A minibinder against a DUF2383 domain-containing protein

The target, a DUF2383 domain-containing protein from Planctomycetota: MNEERLRIYLDDHLALIVGEMELIGRCQRSNQRYELGQFLGRLMGEVNTQKTLVEDIRSSLGRDHGVSRSLKQGAMWFAEKLGRFKPNDSLLEYSDLSRLVELEGLMAANLERIALWMSLDSVIGDNERFETIAIPSMLKQSQEQLEELKVFHRSAVQRAFSGQSSESRLGG

The starting binder, 65 residues long: SSEADRIFGMLLRFHLFVFDRAVEAGNDDAASRVGRRMVALAEAHAESGDTETLEAVREITEPYR

The predicted pose of the binder on its target:
């Protein structure tokens, strides 16, 4: 087993999980009035528990993973050029489309966690060095979370693109 | 295929969100890690012919790689 590559892989995924938790919180704050808000509250707690387990596994691999290279620059204008790939976050009022985009981001984040648990099960699932008993249940939980996200995504699509009946009633 | 393109788009948008948040927070380590993953995703996707996305991802992430 290449422990250096596994350390890097886990550190990369931990950064994604931190980002996922931030996106969950953002989406929850904008959707507190809906059932989605209650679901996102539960999802946050579950993802945080999964993050803790990943951190426990990571701690078994040591601490040194090299020196990070960093340059601080105005990345904001570069992100604007990729606007079609950036979630709507602070420049416009929250809309039905904003919710749809955020849910798609959460689905992508969830796919990353599923891949993470599949990888860990394959590489360390039989290794007594690691806390592996929960890996199958974390994979199953992540798969169930994705199915729940798909239900909310379907509703968000309908709200974003099928709301014309209200506008038709107002007679424009 | 079209399903692979859709999944790529969702993954890239999520990574861009994380990258942007890391940059805003001054977390250069996280920005570097996520930026390298974005390039890897875009390189794999460019085999389908989308080199324009790869060039954009390389440009936006270069300061952190």

The site is a helical surface where the target's Leu16, Gly19, Leu23 and Ala108 lie among charged residues, including Asp12, Glu22, Arg26, Glu104 and Glu112. The binder meets it chiefly through its first helix. All structures and effects on binding here are computed, not measured, and may be mistaken. Each mutant is made from the running best and compared with it, and substitutions always name binder residues.

The first mutant, Arg21Lys, replaces a first-helix arginine that rests on the target's Glu22, near the like charge of Arg26. It is predicted to be harmless, with no real gain, and is not kept. Lysine loses the Glu22 contact and remains near Arg26, so any repulsion probably persists.

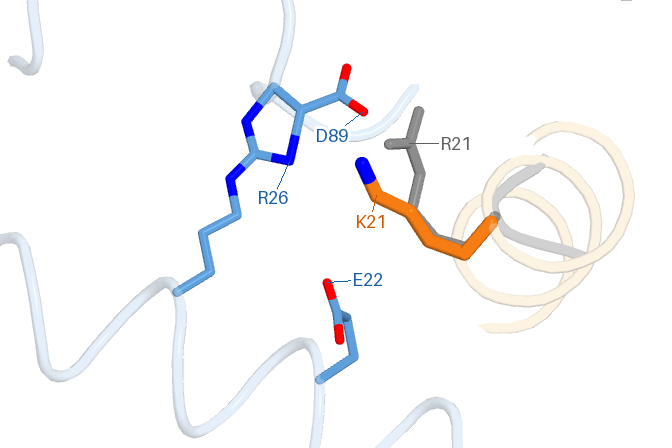
Arg21Lys near the target's Glu22, Arg26 and Asp89, with the old side chain gray, the new one orange and target residues blue. Here and below, any dashes link polar atoms that lie close in one sampled model; the discussion ignores those that don't recur across predictions.

Arg6Gln and Arg33Gly come together. Arg6, in the first helix, has no steady contact, while Arg33, in the second, forms salt bridges with the target's Asp11 and Asp12. The pair is predicted to be helpful and becomes the running best. Gln6 stays free and Gly33 only grazes Asp12, but the binder's Arg36 now pairs with that aspartate, perhaps compensating. The binder's Met10 and Phe17 also gain contacts with Glu104 and Gly19, respectively. Neither substitution can be credited alone.

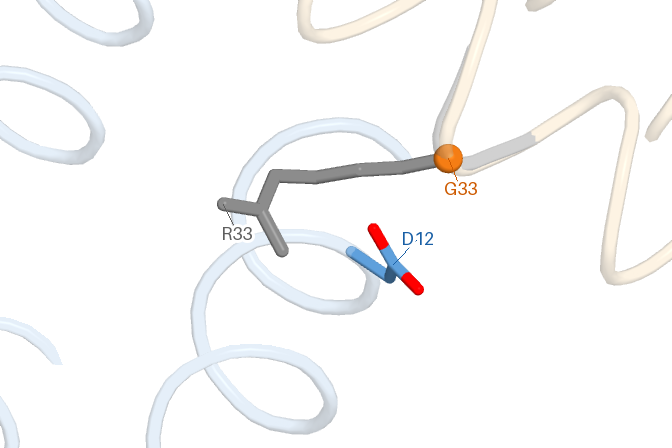
Arg33Gly beside the target's Asp12, with the old binder laid onto the new pose.

Arg21Asp reverses the charge lying between the target's Glu22 and Arg26. The change is predicted to be harmful. Aspartate finds no steady partner, not even Arg26. Since lysine was tolerated, an acid may be unwelcome near Glu22.

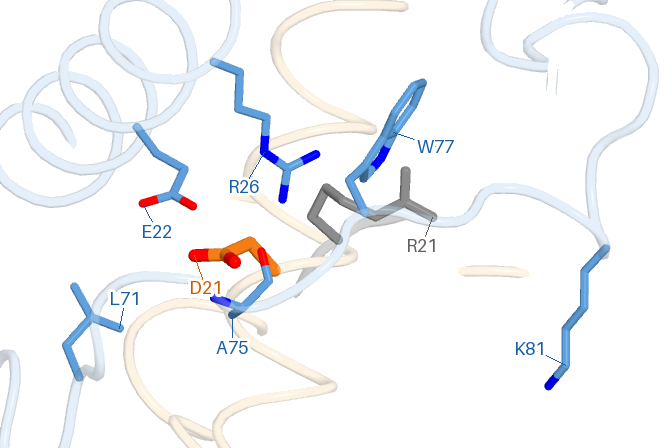
Arg21Asp with the target's Glu22, Arg26, Trp77 and Lys81.

Phe17Leu alters a first-helix ring that lies across the target's Gly19, Glu22, Leu23 and Arg26. This is predicted to be very harmful, and no reliable binding pose emerges. Glycine leaves room on a helix surface for a broad, flat ring, and leucine probably cannot cover the same area.

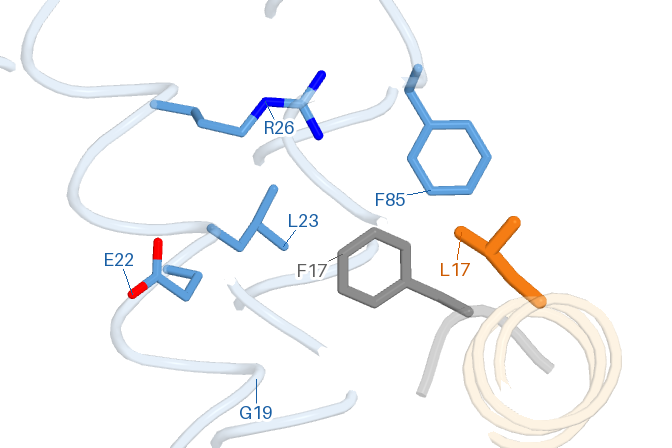
Phe17Leu with the target's Gly19, Glu22, Leu23 and Arg26.

In the next mutant, Asn27Leu changes a loop residue with no regular partner, and Arg37Leu a second-helix residue that touches the target's Asp12, His13 and Leu16 and pairs with Glu112. Together they are predicted to be severely harmful. The pose shifts, Leu27 reaches Gln73 and Trp77, and Leu37 retains Asp12 and Leu16, while the binder's Phe17 leaves Gly19. The lost salt bridge is a plausible cause, though neither change is tested alone.

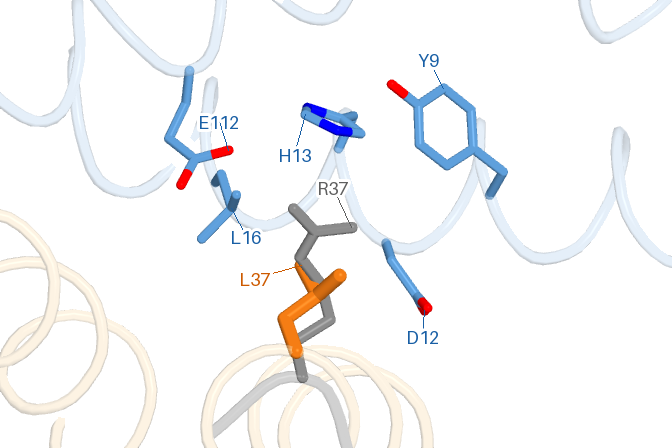
Arg37Leu with the target's Asp12, His13, Leu16 and Glu112.

Arg13Phe replaces the first helix's salt bridge partner for the target's Glu104. The prediction is that this is harmful. The ring settles against Phe85, Val101 and Gly105, while the binder's His15 loses touch with the target's Leu16. The added nonpolar contact apparently does not repay the lost charge pair.

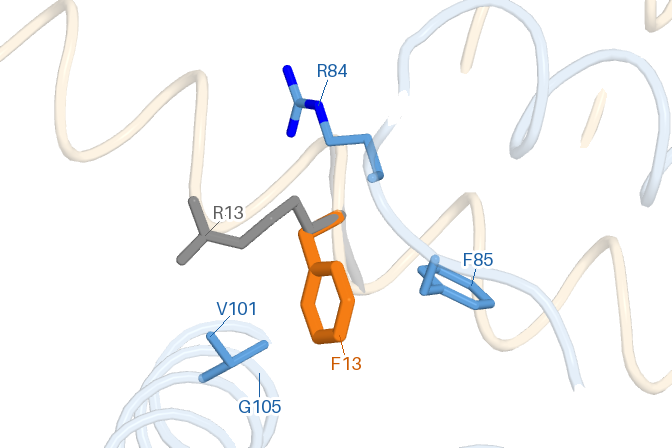
Arg13Phe with the target's Phe85, Val101 and Gly105, the old binder laid onto the new pose.

Ala22Lys lengthens a first-helix residue that makes no lasting contact. It is predicted to be harmful. Lysine reaches the target's Ala15, but the binder's Phe17 loses Gly19 and Glu22, which suggests that the longer side chain unseats the ring.

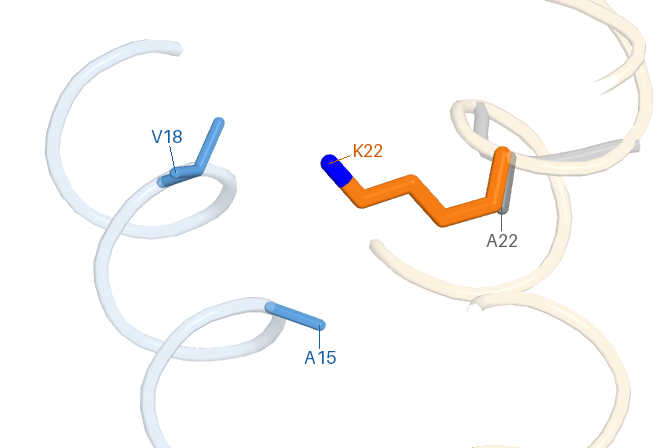
Ala22Lys near the target's Ala15 and Val18, with the old binder laid onto the new pose.

Leu11Lys puts a charge where a first-helix leucine lies against the target's Ala108 and Glu112. Predicted to be helpful, it joins the running best. Lysine leans on Leu111, and the binder's Arg21 gains a salt bridge with Glu22. Lysine may suit this spot because its hydrocarbon stem can cover a leucine while its tip complements an acidic neighborhood.

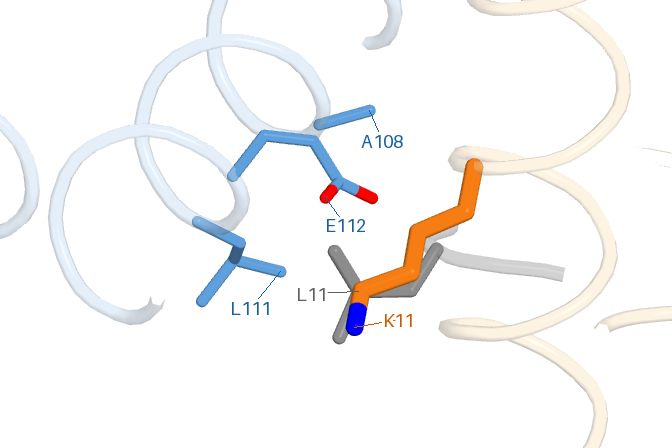
Leu11Lys with the target's Ala108, Leu111 and Glu112.

Gly9Phe adds a ring to the first helix where glycine has no steady contact. The effect is predicted to be strongly harmful. Phe9 meets the target's Leu82, and the binder moves, bringing its third helix against Phe78. The added bulk may force a poorer overall fit despite these new contacts.

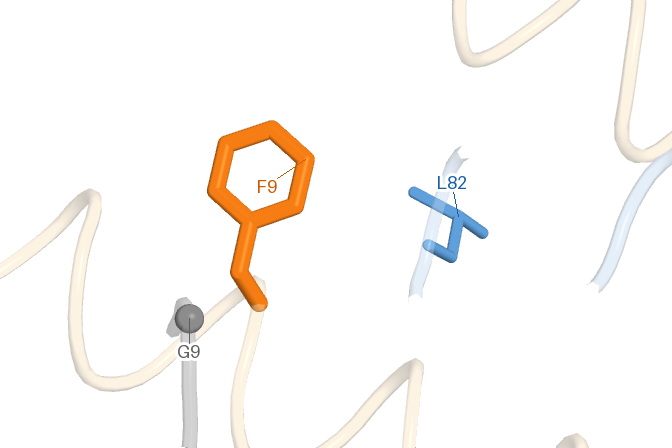
Gly9Phe beside the target's Leu82.

Ile7Val and Val18Trp both fall in the first helix, where Ile7 just brushes the target's Leu111 and Val18 sits against its Leu16. The combination is predicted to be very harmful, leaving no dependable pose. Tryptophan may be too large for the space beside Leu16, but a cost from Val7 cannot be excluded.

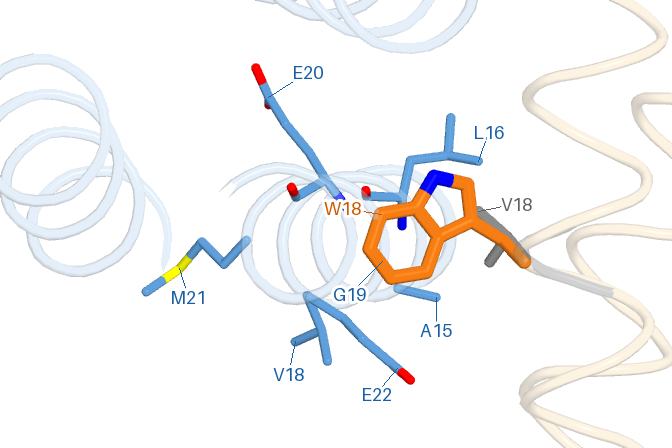
Val18Trp near the target's Ala15, Leu16 and Gly19, with the mutant laid onto the earlier design's pose.

Leu16Arg changes the binder's own Leu16, which touched the target's Leu82 and Phe85 at the start but has no steady contact in the running best. This substitution is predicted to be very helpful and is carried forward. Arg16 has no steady partner either, yet the pose shifts. The binder's Ala25 and Asn27 meet Trp77 and its Val34 meets the target's Leu16, while the bridge between Arg21 and Glu22 is lost. The benefit seems indirect, and the contacts do not show why arginine brings it about.

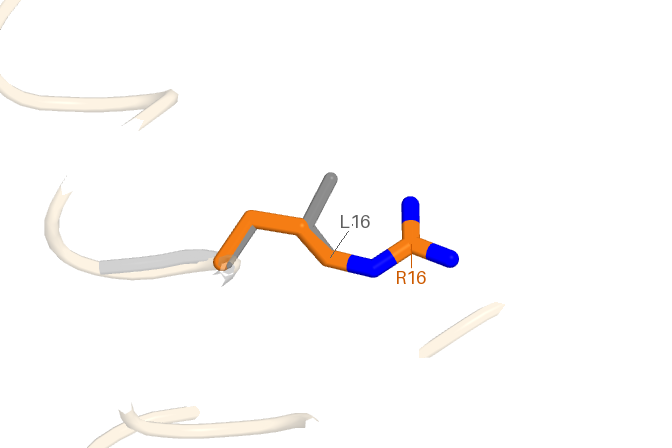
Leu16Arg, with the old binder laid onto the new pose and no target residue close enough to draw.

Met10Leu and Gly33Tyr replace a first-helix methionine resting on the target's Glu104 and the glycine that skims Asp12. They are predicted to be highly harmful, and the complex has no trustworthy pose. Tyrosine might crowd the target helix, or leucine might lack methionine's reach, and this mutant cannot separate the two.

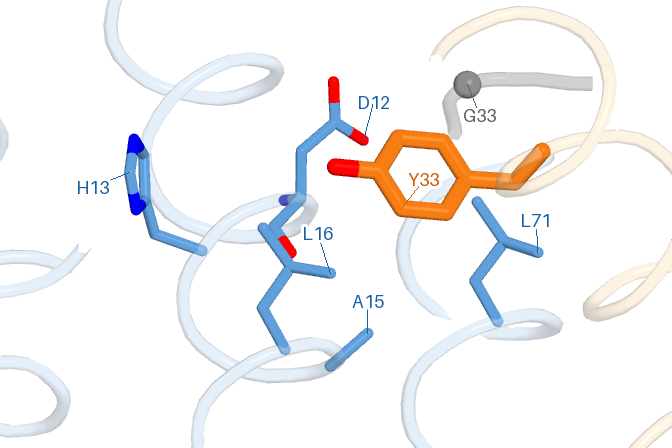
Gly33Tyr with the target's Asp12, His13, Ala15 and Leu16.

Arg21Gly removes a side chain that now lies on the target's Phe78, near the positive Arg26 and Lys81. The removal is predicted to be harmless but brings no advantage, so arginine stays. Glycine scarcely touches Trp77 and Phe78, while the binder's Phe17 gains Phe78 and its Asn27 loses Trp77. Lost packing and relieved repulsion may roughly cancel.

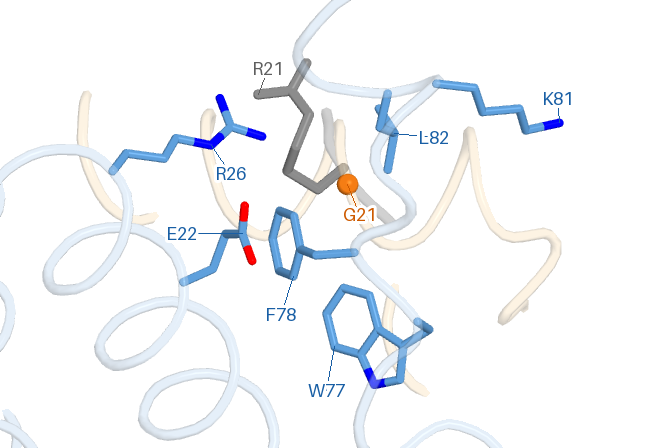
Arg21Gly with the target's Arg26, Trp77, Phe78 and Lys81.

Ala25Arg enlarges a residue at the end of the first helix that sits against the target's Trp77. The result is predicted to be harmful. Arginine forms a salt bridge with Glu22, but both it and the binder's Asn27 lose Trp77. Close contact with the indole ring appears to be worth more than this charge pair.

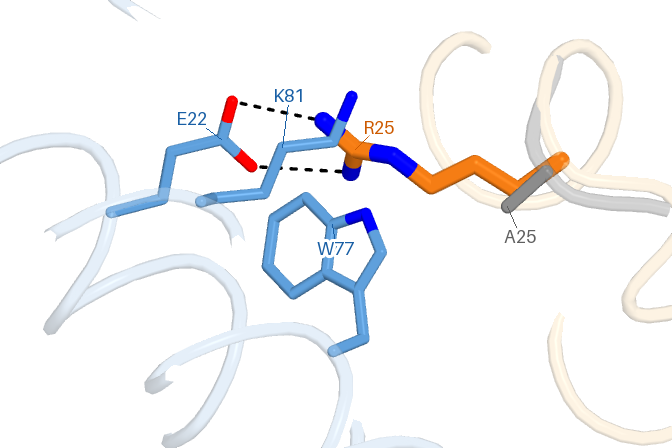
Ala25Arg with the target's Glu22, Trp77 and Lys81.

Met10Val and Phe17Arg change the residue on the target's Glu104 and the ring spanning Gly19, Glu22, Leu23 and Arg26. This mutant is predicted to be very harmful, with no credible pose. Losing the ring could be enough, as Phe17Leu suggests, though the share of Val10 is unknown.

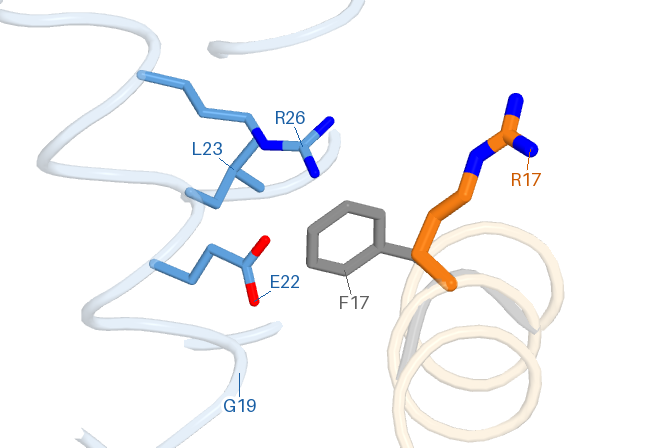
Phe17Arg with the target's Gly19, Glu22, Leu23 and Arg26, the mutant laid onto the earlier design's pose.

Lys11Leu is combined with Arg21Asp. Lys11 at this stage touches the target's Leu111 and pairs with Glu112, while Arg21 lies on Phe78 near Arg26 and Lys81. The two are predicted to be strongly harmful. Leu11 returns to Ala108 and Glu112 without a salt bridge. Asp21 pairs with Lys81 and Arg84 but sits close to the like charge of Glu22, and the binder's Val34 loses the target's Leu16. Both new residues fared worse in earlier comparisons, so both probably contribute.

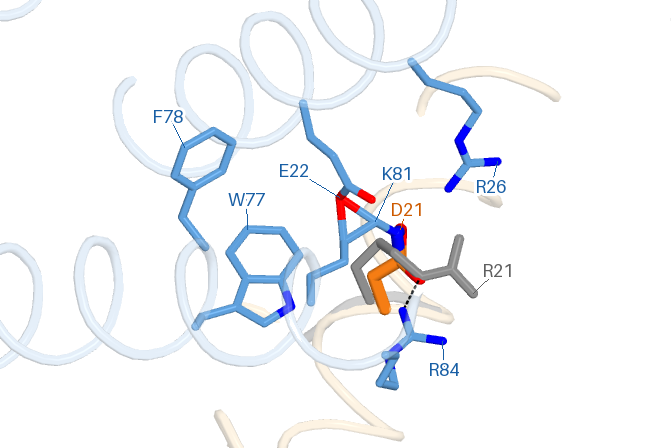
Arg21Asp with the target's Glu22, Trp77, Lys81 and Arg84.

The best design overall carries Arg6Gln, Leu11Lys, Leu16Arg and Arg33Gly. It is predicted to bind far better than the starting binder, with a confidently modelled interface.

Its sequence: SSEADQIFGMKLRFHRFVFDRAVEAGNDDAASGVGRRMVALAEAHAESGDTETLEAVREITEPYR

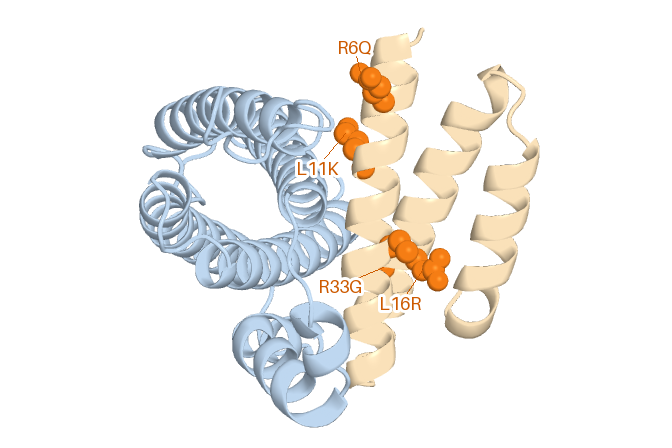
The final complex, with the target pale blue, the binder pale orange and side chains that differ from the start as orange spheres.

For this target, the predictions favor a nonpolar center flanked by positive charges. The binder's Phe17 supplies an aromatic ring over the target's Gly19 and Leu23, and leucine is no substitute. Its Phe14, His15, Val18 and Val34 gather around the target's Leu16, although none is varied alone. The binder's Arg13 pairs with Glu104, beside Met10, while Lys11 and Arg37 pair with Glu112. Small residues at binder positions 22 and 25 seem to let the helix end approach Trp77, and arginine is preferred to leucine at position 16 despite making no steady contact.

The predictions argue against bulk at binder positions 9, 22 and 25 and, less certainly, at 18 and 33, where large rings appear only in double mutants. Position 21 tolerates lysine or glycine, but aspartate is best avoided. A new contact or salt bridge is a poor trade in these models when it costs Phe17 its seat or draws the binder off Trp77.